A binder for this site on putative lipocalin-3 1, a protein from Rhipicephalus ticks, has to satisfy a chemically mixed surface. Its strands set leucines and tyrosines among lysines, and the adjoining loops combine aromatic rings with small polar side chains. Covering the nonpolar groups displaces water favorably, but any polar group buried along with them needs a new partner.

Target sequence: MAPLRLGIVMMLVVSATAEAHLFKYKELREGCNNTDLKRFWNTTEPIWTHTTAKAPGSDFSCLVDMKINENGSYMIFNRSFYSANTTVKNTLLLKGLVSPGNTFDQPGMLLYHTNGTTYAVENLLYESPDGQCGVFKFSKYPSELRFDLRVKNSSIAKPLDAGCSTFFSETYKYHQRRHHIRSLTVYNLSCQEILQPTKSGC

Starting nanobody (VHH) sequence: EVQLVESGGGLVQPGRSLTLSCAASGFTVSDYLMGWYRQAPGKQRELVAAIVADLTKYADSVKGRFTISRDNAKNSIYLQMNSLRPEDTALYYCAAQQMTGDEVKTYWGQGTQVTVSS

A model of the two together, with the target as the first chain:
Amino acid sequence: MAPLRLGIVMMLVVSATAEAHLFKYKELREGCNNTDLKRFWNTTEPIWTHTTAKAPGSDFSCLVDMKINENGSYMIFNRSFYSANTTVKNTLLLKGLVSPGNTFDQPGMLLYHTNGTTYAVENLLYESPDGQCGVFKFSKYPSELRFDLRVKNSSIAKPLDAGCSTFFSETYKYHQRRHHIRSLTVYNLSCQEILQPTKSGC
Amino acid sequence: EVQLVESGGGLVQPGRSLTLSCAASGFTVSDYLMGWYRQAPGKQRELVAAIVADLTKYADSVKGRFTISRDNAKNSIYLQMNSLRPEDTALYYCAAQQMTGDEVKTYWGQGTQVTVSS
Repeated sequence: MAPLRLGIVMMLVVSATAEAHLFKYKELREGCNNTDLKRFWNTTEPIWTHTTAKAPGSDFSCLVDMKINENGSYMIFNRSFYSANTTVKNTLLLKGLVSPGNTFDQPGMLLYHTNGTTYAVENLLYESPDGQCGVFKFSKYPSELRFDLRVKNSSIAKPLDAGCSTFFSETYKYHQRRHHIRSLTVYNLSCQEILQPTKSGC
Repeated sequence: EVQLVESGGGLVQPGRSLTLSCAASGFTVSDYLMGWYRQAPGKQRELVAAIVADLTKYADSVKGRFTISRDNAKNSIYLQMNSLRPEDTALYYCAAQQMTGDEVKTYWGQGTQVTVSS
């Protein structure tokens, strides 16, 4: 029976890659009860998007979130990025409602523009034990869906946490065919320049 | 002025289907969290379904039977109710949630009655 057990496992892995990724993805979520959106955002550090899994087009680089303030269940932050292959800085001022009642099946934040209209919904799917990285789902009408591996500035130059990297990879593999997404590294060392004011001195 | 007008309620037999509509004016439905709530006599108002961006949420009692949708051209949301049960009898409300300052404000329609009985 030992050869049959090994054969069954091998057959499931080989013949059911999508199902195997589903089991891995579900196991990671169920085995990690340490996702706390308020705790992840309880920082003054820049939070970088290191790698994203998204549809082709409307590319960005150097995406970084900087908390400005928080007030009760709300937080206010800047999201800055460069559009595609440009150095033109774009900054969104966003207001985030952390939903303790969990309006959705996963811990989440409902993001608004300052005029009160919705911008997007984000869900924290995985958080490393030290809180230095997390995997987020980003959903924006009409059809933008992406998954972000986000890393706090103090850890961005270090090797990625194995848990975050594995979770991101399994999430990407599970979703890639259904949503035609591809993985893209959007952080590099020159991204640190986006943290400076755009006003030129010398 | 924000207005939400529900329609499509009525009397139906168990196992049948019904579609509720909610027409919105004074705002764009794709910019807000939209939802259907229901209130049976003597009960508290409860969430049935919600939609924001590409995400939907359903009460456990209606999962697999009800579907919320949005039509931006008509600035409307819908609730498709299949396999109706007597327990689904209630006044159904459309709602929109807006964040103003530090508060979440909910706008309500007047409701449309759904009665499921033989």

Residues are numbered sequentially along each chain, not by an antibody scheme. Every gain, loss and neutral effect described here, like every structure, is a computational estimate rather than a measurement. Each mutant carries one or more swaps in the binder and is compared with the incumbent, the best design so far, from which it is made.

With S30L in CDR1, predicted affinity falls. Leucine replaces a small hydroxyl side chain with a larger nonpolar one. Neither the starting design nor the mutant can be placed reliably on the target, so no contact explains the loss.

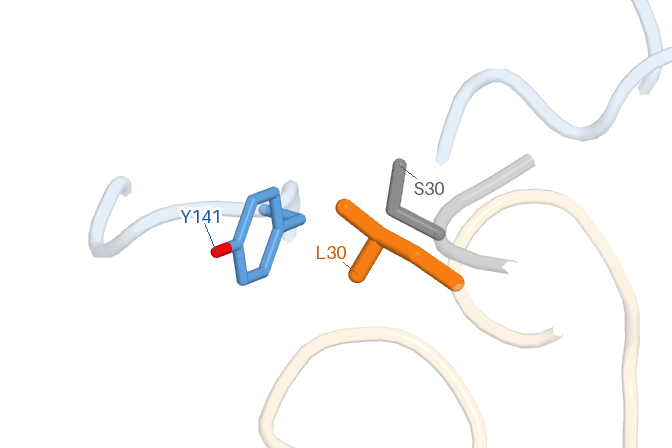
S30L is shown near target Y141, with the old side chain in gray, the new one in orange and the target in blue. Here and below, any dashes link polar atoms that lie close in one sampled model; a bond that most other predictions lack is treated as absent in the text.

L55F, in CDR2, is expected to reduce affinity. The position stays hydrophobic but takes on a larger, flat ring. Size or shape may be at fault, although the binding geometry is uncertain both before and after the swap.

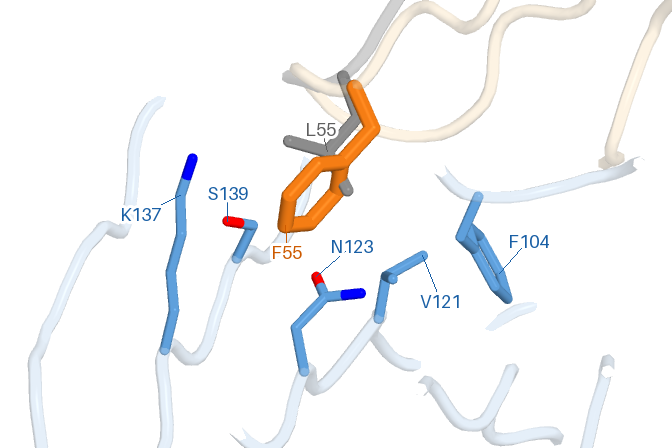
L55F is shown with target F104, V121 and S139.

The mutant L55W/D102Y/V104I is expected to be a weaker binder. It puts large aromatics into CDR2 and CDR3, removes a negative charge and slightly enlarges residue 104. No dependable pose emerges, and the loss cannot be assigned to any one swap.

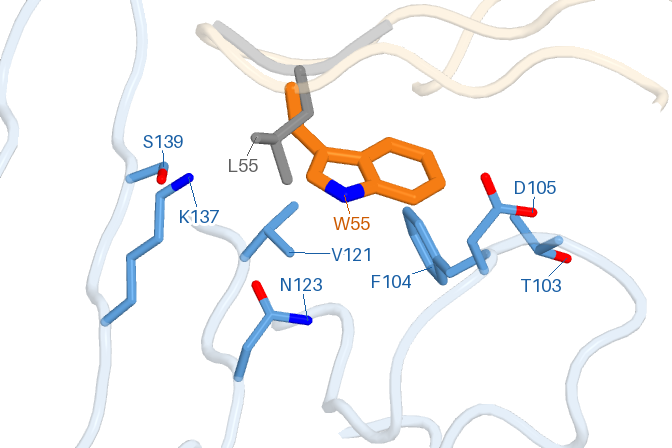
The L55W swap appears among target F104, D105, V121 and S139.

For D31T/D54K/M99T, the predicted effect is negative. These swaps, one in each CDR, make the binder more positive and shorten a nonpolar side chain. The complex remains poorly defined, leaving the effects of charge and packing unresolved.

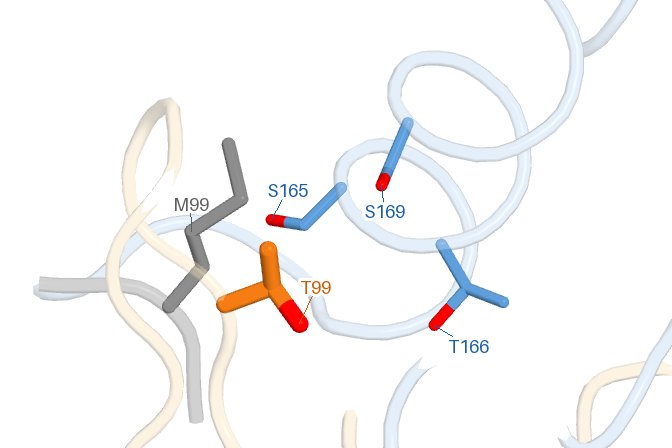
M99T is drawn near target S165, T166 and S169, with the old binder laid onto the new pose.

G101K, in CDR3, is expected to hurt. Glycine allows backbone conformations that are costly for other residues, and lysine also adds length and charge. Either change could matter, but there are no trustworthy contacts to distinguish them.

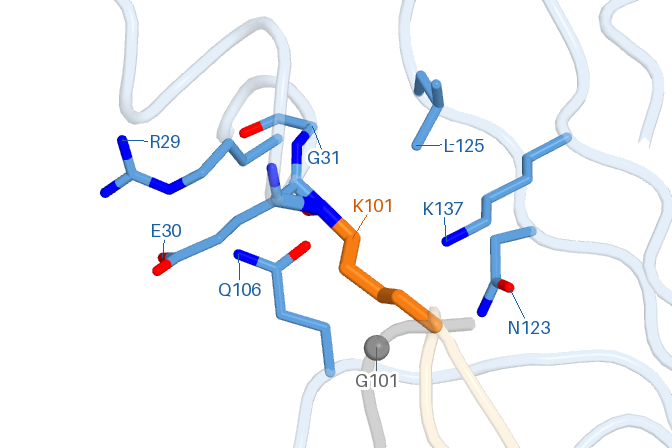
G101K is drawn near target R29, E30, Q106 and L125, with the old binder superimposed on the new pose.

When E103W replaces a CDR3 carboxylate with an indole, predicted affinity falls. The added aromatic surface does not settle the binder into a clear orientation, and the structural cause of the loss is unknown.

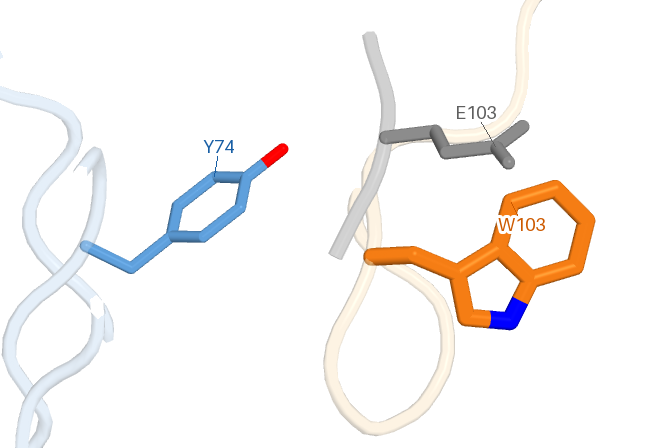
E103W is shown with target Y74.

L33R, in CDR1, is expected to leave affinity about the same. Unlike the incumbent, this mutant has an interpretable pose, in which R33 hydrogen-bonds to target N102 and rests against target L110. Arginine can serve both roles because it has a polar tip on an aliphatic stem. These contacts bring no clear predicted gain, however, and the swap is not kept.

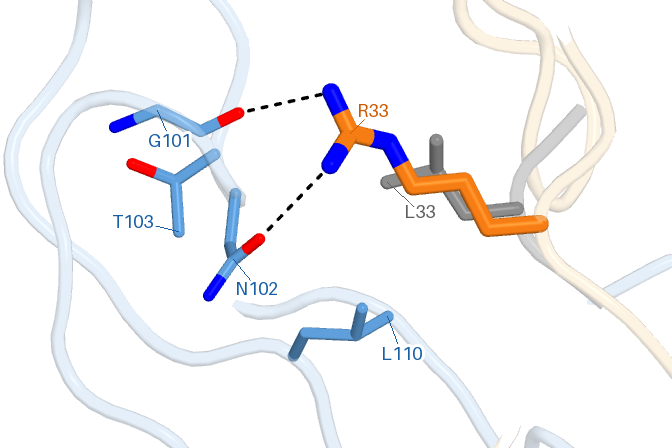
L33R is shown with target G101, N102, T103 and L110.

The CDR3 swap D102V is expected to reduce affinity. Valine has neither the charge nor the side-chain hydrogen bonding of aspartate. A lost polar interaction is plausible, though neither design is positioned well enough to show one.

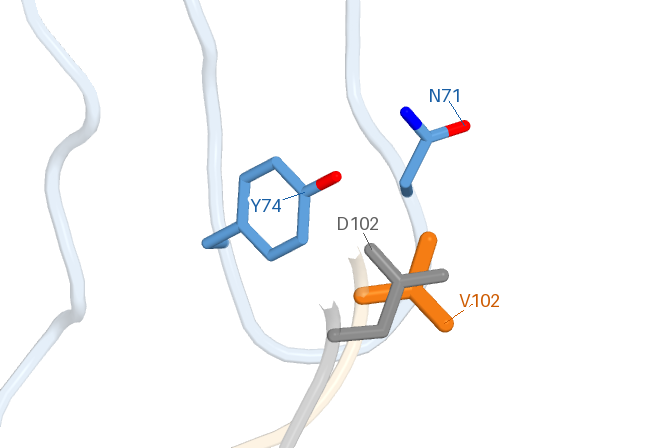
D102V appears beside target N71 and Y74.

V52L, in CDR2, has a negative predicted effect. Leucine adds a carbon and moves the branch point away from the backbone. With both poses uncertain, contacts cannot say why so modest a change is unfavorable.

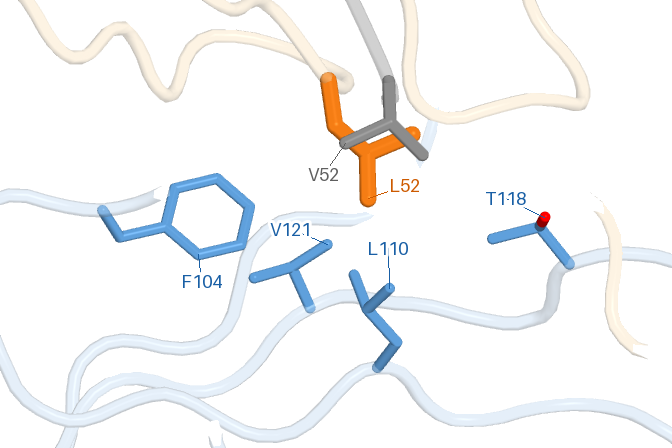
V52L is shown with target F104, L110, T118 and V121.

For L55I, the predicted effect is neutral, and the starting design remains the incumbent. The binding geometry is still unresolved. Set beside L55F, the result suggests that position 55 accepts an aliphatic side chain of leucine's size more readily than a ring.

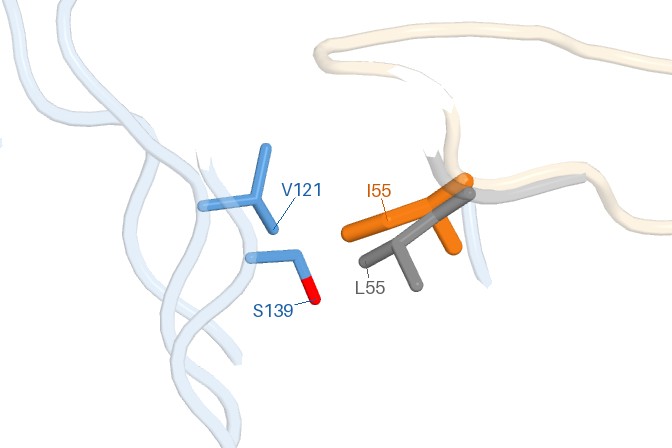
L55I is drawn near target V121 and S139, with the old binder laid onto the new pose.

S30V/M99F/V104I is expected to enhance affinity, and this mutant becomes the incumbent. Where its parent has no reliable placement, it forms a defined interface. In CDR1, V30 lies against target Y141. In CDR3, F99 meets target Y74, K95 and Y112, while I104 touches target L97. A phenyl ring is a reasonable match for tyrosine rings and the hydrocarbon stem of a lysine, but no single swap can take the credit. V104I also occurs in an unfavorable combination above, and the S30L result argues against hydrophobicity alone being enough at position 30.

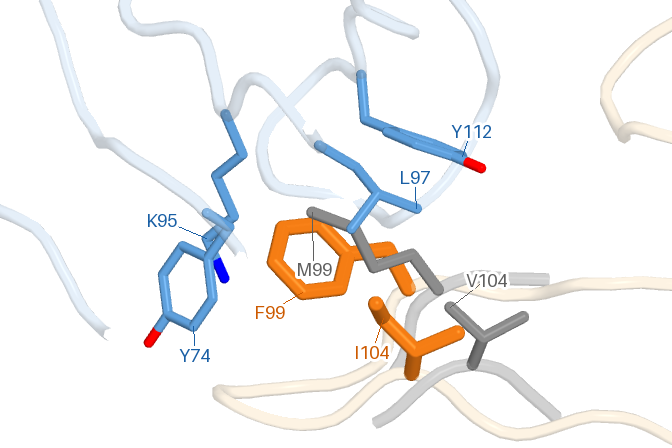
M99F and V104I are shown with target Y74, K95, L97 and Y112.

On this new background, D102E is expected to give a weaker binder. The incumbent's D102 sits against target Y74 and hydrogen-bonds to it, whereas the mutant has no well-defined pose. Glutamate preserves the charge and adds only a methylene, so the reach of the carboxylate probably matters here.

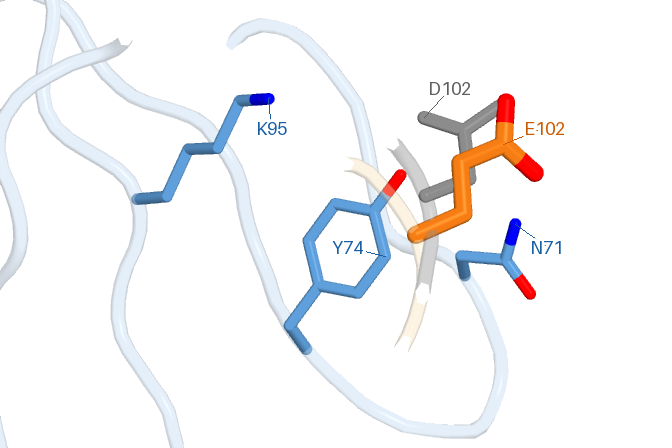
D102E is shown with target N71, Y74 and K95.

With Y32Q in CDR1, predicted affinity falls steeply. Y32 rests on target T117, and with glutamine in its place the binder can no longer be positioned with confidence. A polar amide may be a poor substitute for the ring's nonpolar surface, either against the target or within the binder's own loops.

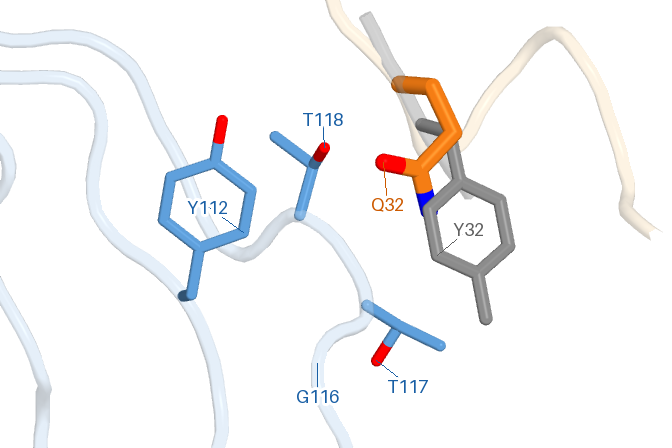
Y32Q appears with target Y112, G116, T117 and T118.

Y32M, at the same position, is expected to help and is carried forward. The tyrosine's contact with target T117 gives way to only a glancing contact between M32 and target T118, so direct contacts do not explain the gain. One inference consistent with tyrosine, glutamine and methionine is that the position benefits from nonpolar character without needing a ring.

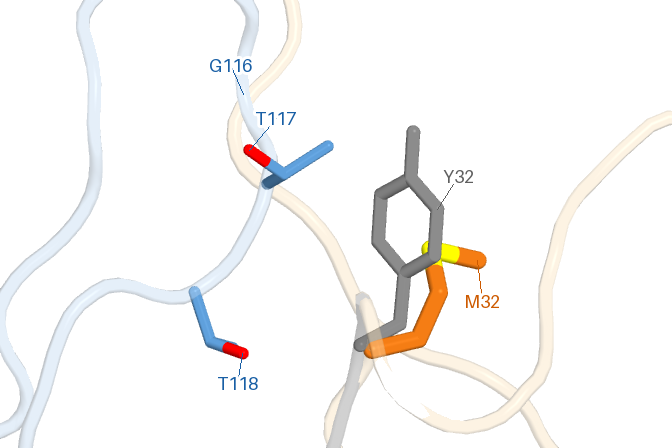
Y32M appears with target G116, T117 and T118.

The mutant D54K/F99I/G101D is expected to be a much weaker binder. All three original residues engage the target: D54 lies against target Y141 and hydrogen-bonds to the backbone of target S143, F99 contacts target Y74, K95 and Y112, and the G101 backbone hydrogen-bonds to target K95. The mutant lacks a credible pose. Charge reversal, loss of the ring and a more restricted backbone could each contribute, and their effects cannot be separated.

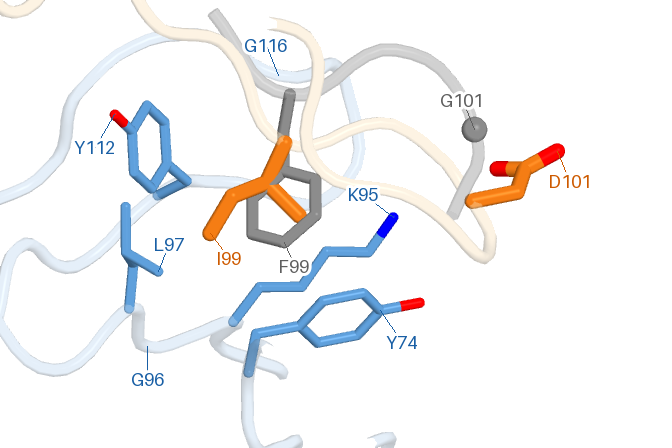
F99I and G101D are shown with target Y74, K95, L97 and Y112.

With T100L in CDR3, predicted affinity rises, making this mutant the incumbent. T100 has no persistent partner on the target, while L100 lies along the target loop at N115 and G116. Neighboring F99 also gains a backbone hydrogen bond to target K95 and a contact with target L97. The longer side chain may therefore both cover more surface and seat CDR3 more closely.

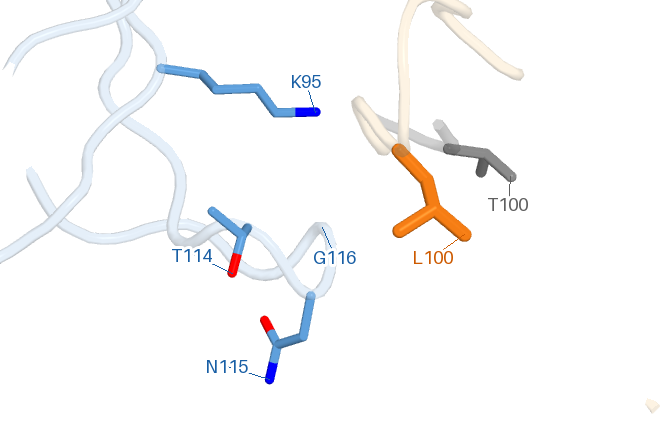
T100L is shown with target K95, T114, N115 and G116.

K57F, in CDR2, is expected to reduce affinity sharply. K57 lies against target F104 and hydrogen-bonds to the backbone of target N102. Phenylalanine keeps the F104 contact, but its side chain cannot donate that bond. Elsewhere, binder V52 loses target F104, and binder F99 loses its backbone bond to target K95 and its contact with target L97. A new salt bridge between binder D102 and target K95 does not compensate. The lysine appears to help align the wider interface, using both its stem and its amine.

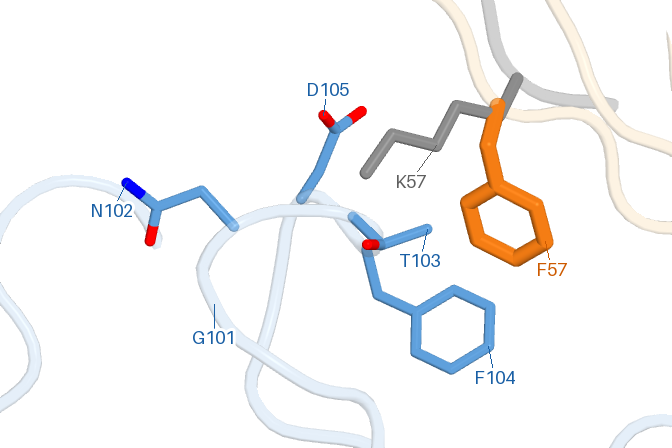
K57F is shown with target N102, T103, F104 and D105.

For L55W/T56F/Q98E, the predicted effect is strongly negative. In the incumbent, L55 nestles among target F104, V121 and S139, while T56 only grazes target F104 and Q98 makes marginal contact with target Y112 and G116. The mutant has no reliable binding geometry. Crowding at position 55 would agree with the other variants there, although the ring at 56 and the charge at 98 may also contribute.

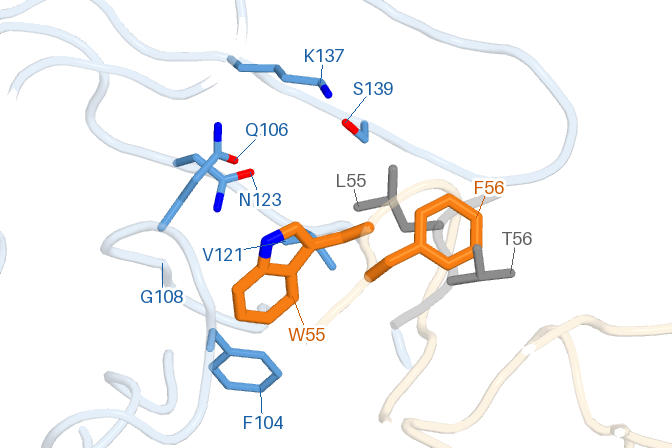
L55W and T56F are shown with target F104, V121, K137 and S139.

The best design overall carries S30V/Y32M/M99F/T100L/V104I. It is expected to be a much stronger binder than the starting nanobody, and its interface is modelled with moderate confidence.

Final sequence: EVQLVESGGGLVQPGRSLTLSCAASGFTVVDMLMGWYRQAPGKQRELVAAIVADLTKYADSVKGRFTISRDNAKNSIYLQMNSLRPEDTALYYCAAQQFLGDEIKTYWGQGTQVTVSS

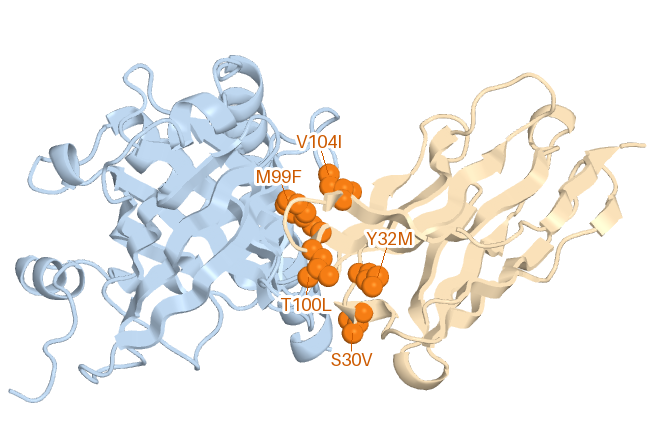
The whole final complex is shown with the target in pale blue, the binder in pale orange and the side chains that differ from the start as orange spheres.

For this target, the predictions favor nonpolar side chains of fitting size, bordered by specific hydrogen bonds. In CDR3, the favored arrangement sets an aromatic F99 against target Y74, K95, L97 and Y112, an aliphatic L100 against target N115 and G116, and I104 against target L97. Of these, only L100 is supported by an isolated swap. Glycine at 101 and the short carboxylate of D102 supply hydrogen bonds to target K95 and Y74, respectively, and both are worth preserving.

In CDR2, the predictions favor medium-sized aliphatic residues, V52 and leucine or isoleucine at 55, over the patch formed by target F104 and V121. Binder K57 and D54 add bonds to the target backbone at N102 and S143. Target Y141 is met by binder V30 and D54 together with framework R70 and N72. Elsewhere in CDR1, the D31 backbone bonds to target T118, L33 covers target L110, and methionine is the preferred residue among those tried at 32 despite its slight contact.

The predictions argue against aromatic rings at 55 and 57, leucine at 30 or 52, glutamine at 32, lysine at 101, tryptophan at 103, and a longer or nonpolar replacement for D102. Added hydrophobic bulk is most clearly favored at position 100, where it reaches unused target surface without giving up a hydrogen bond to the target.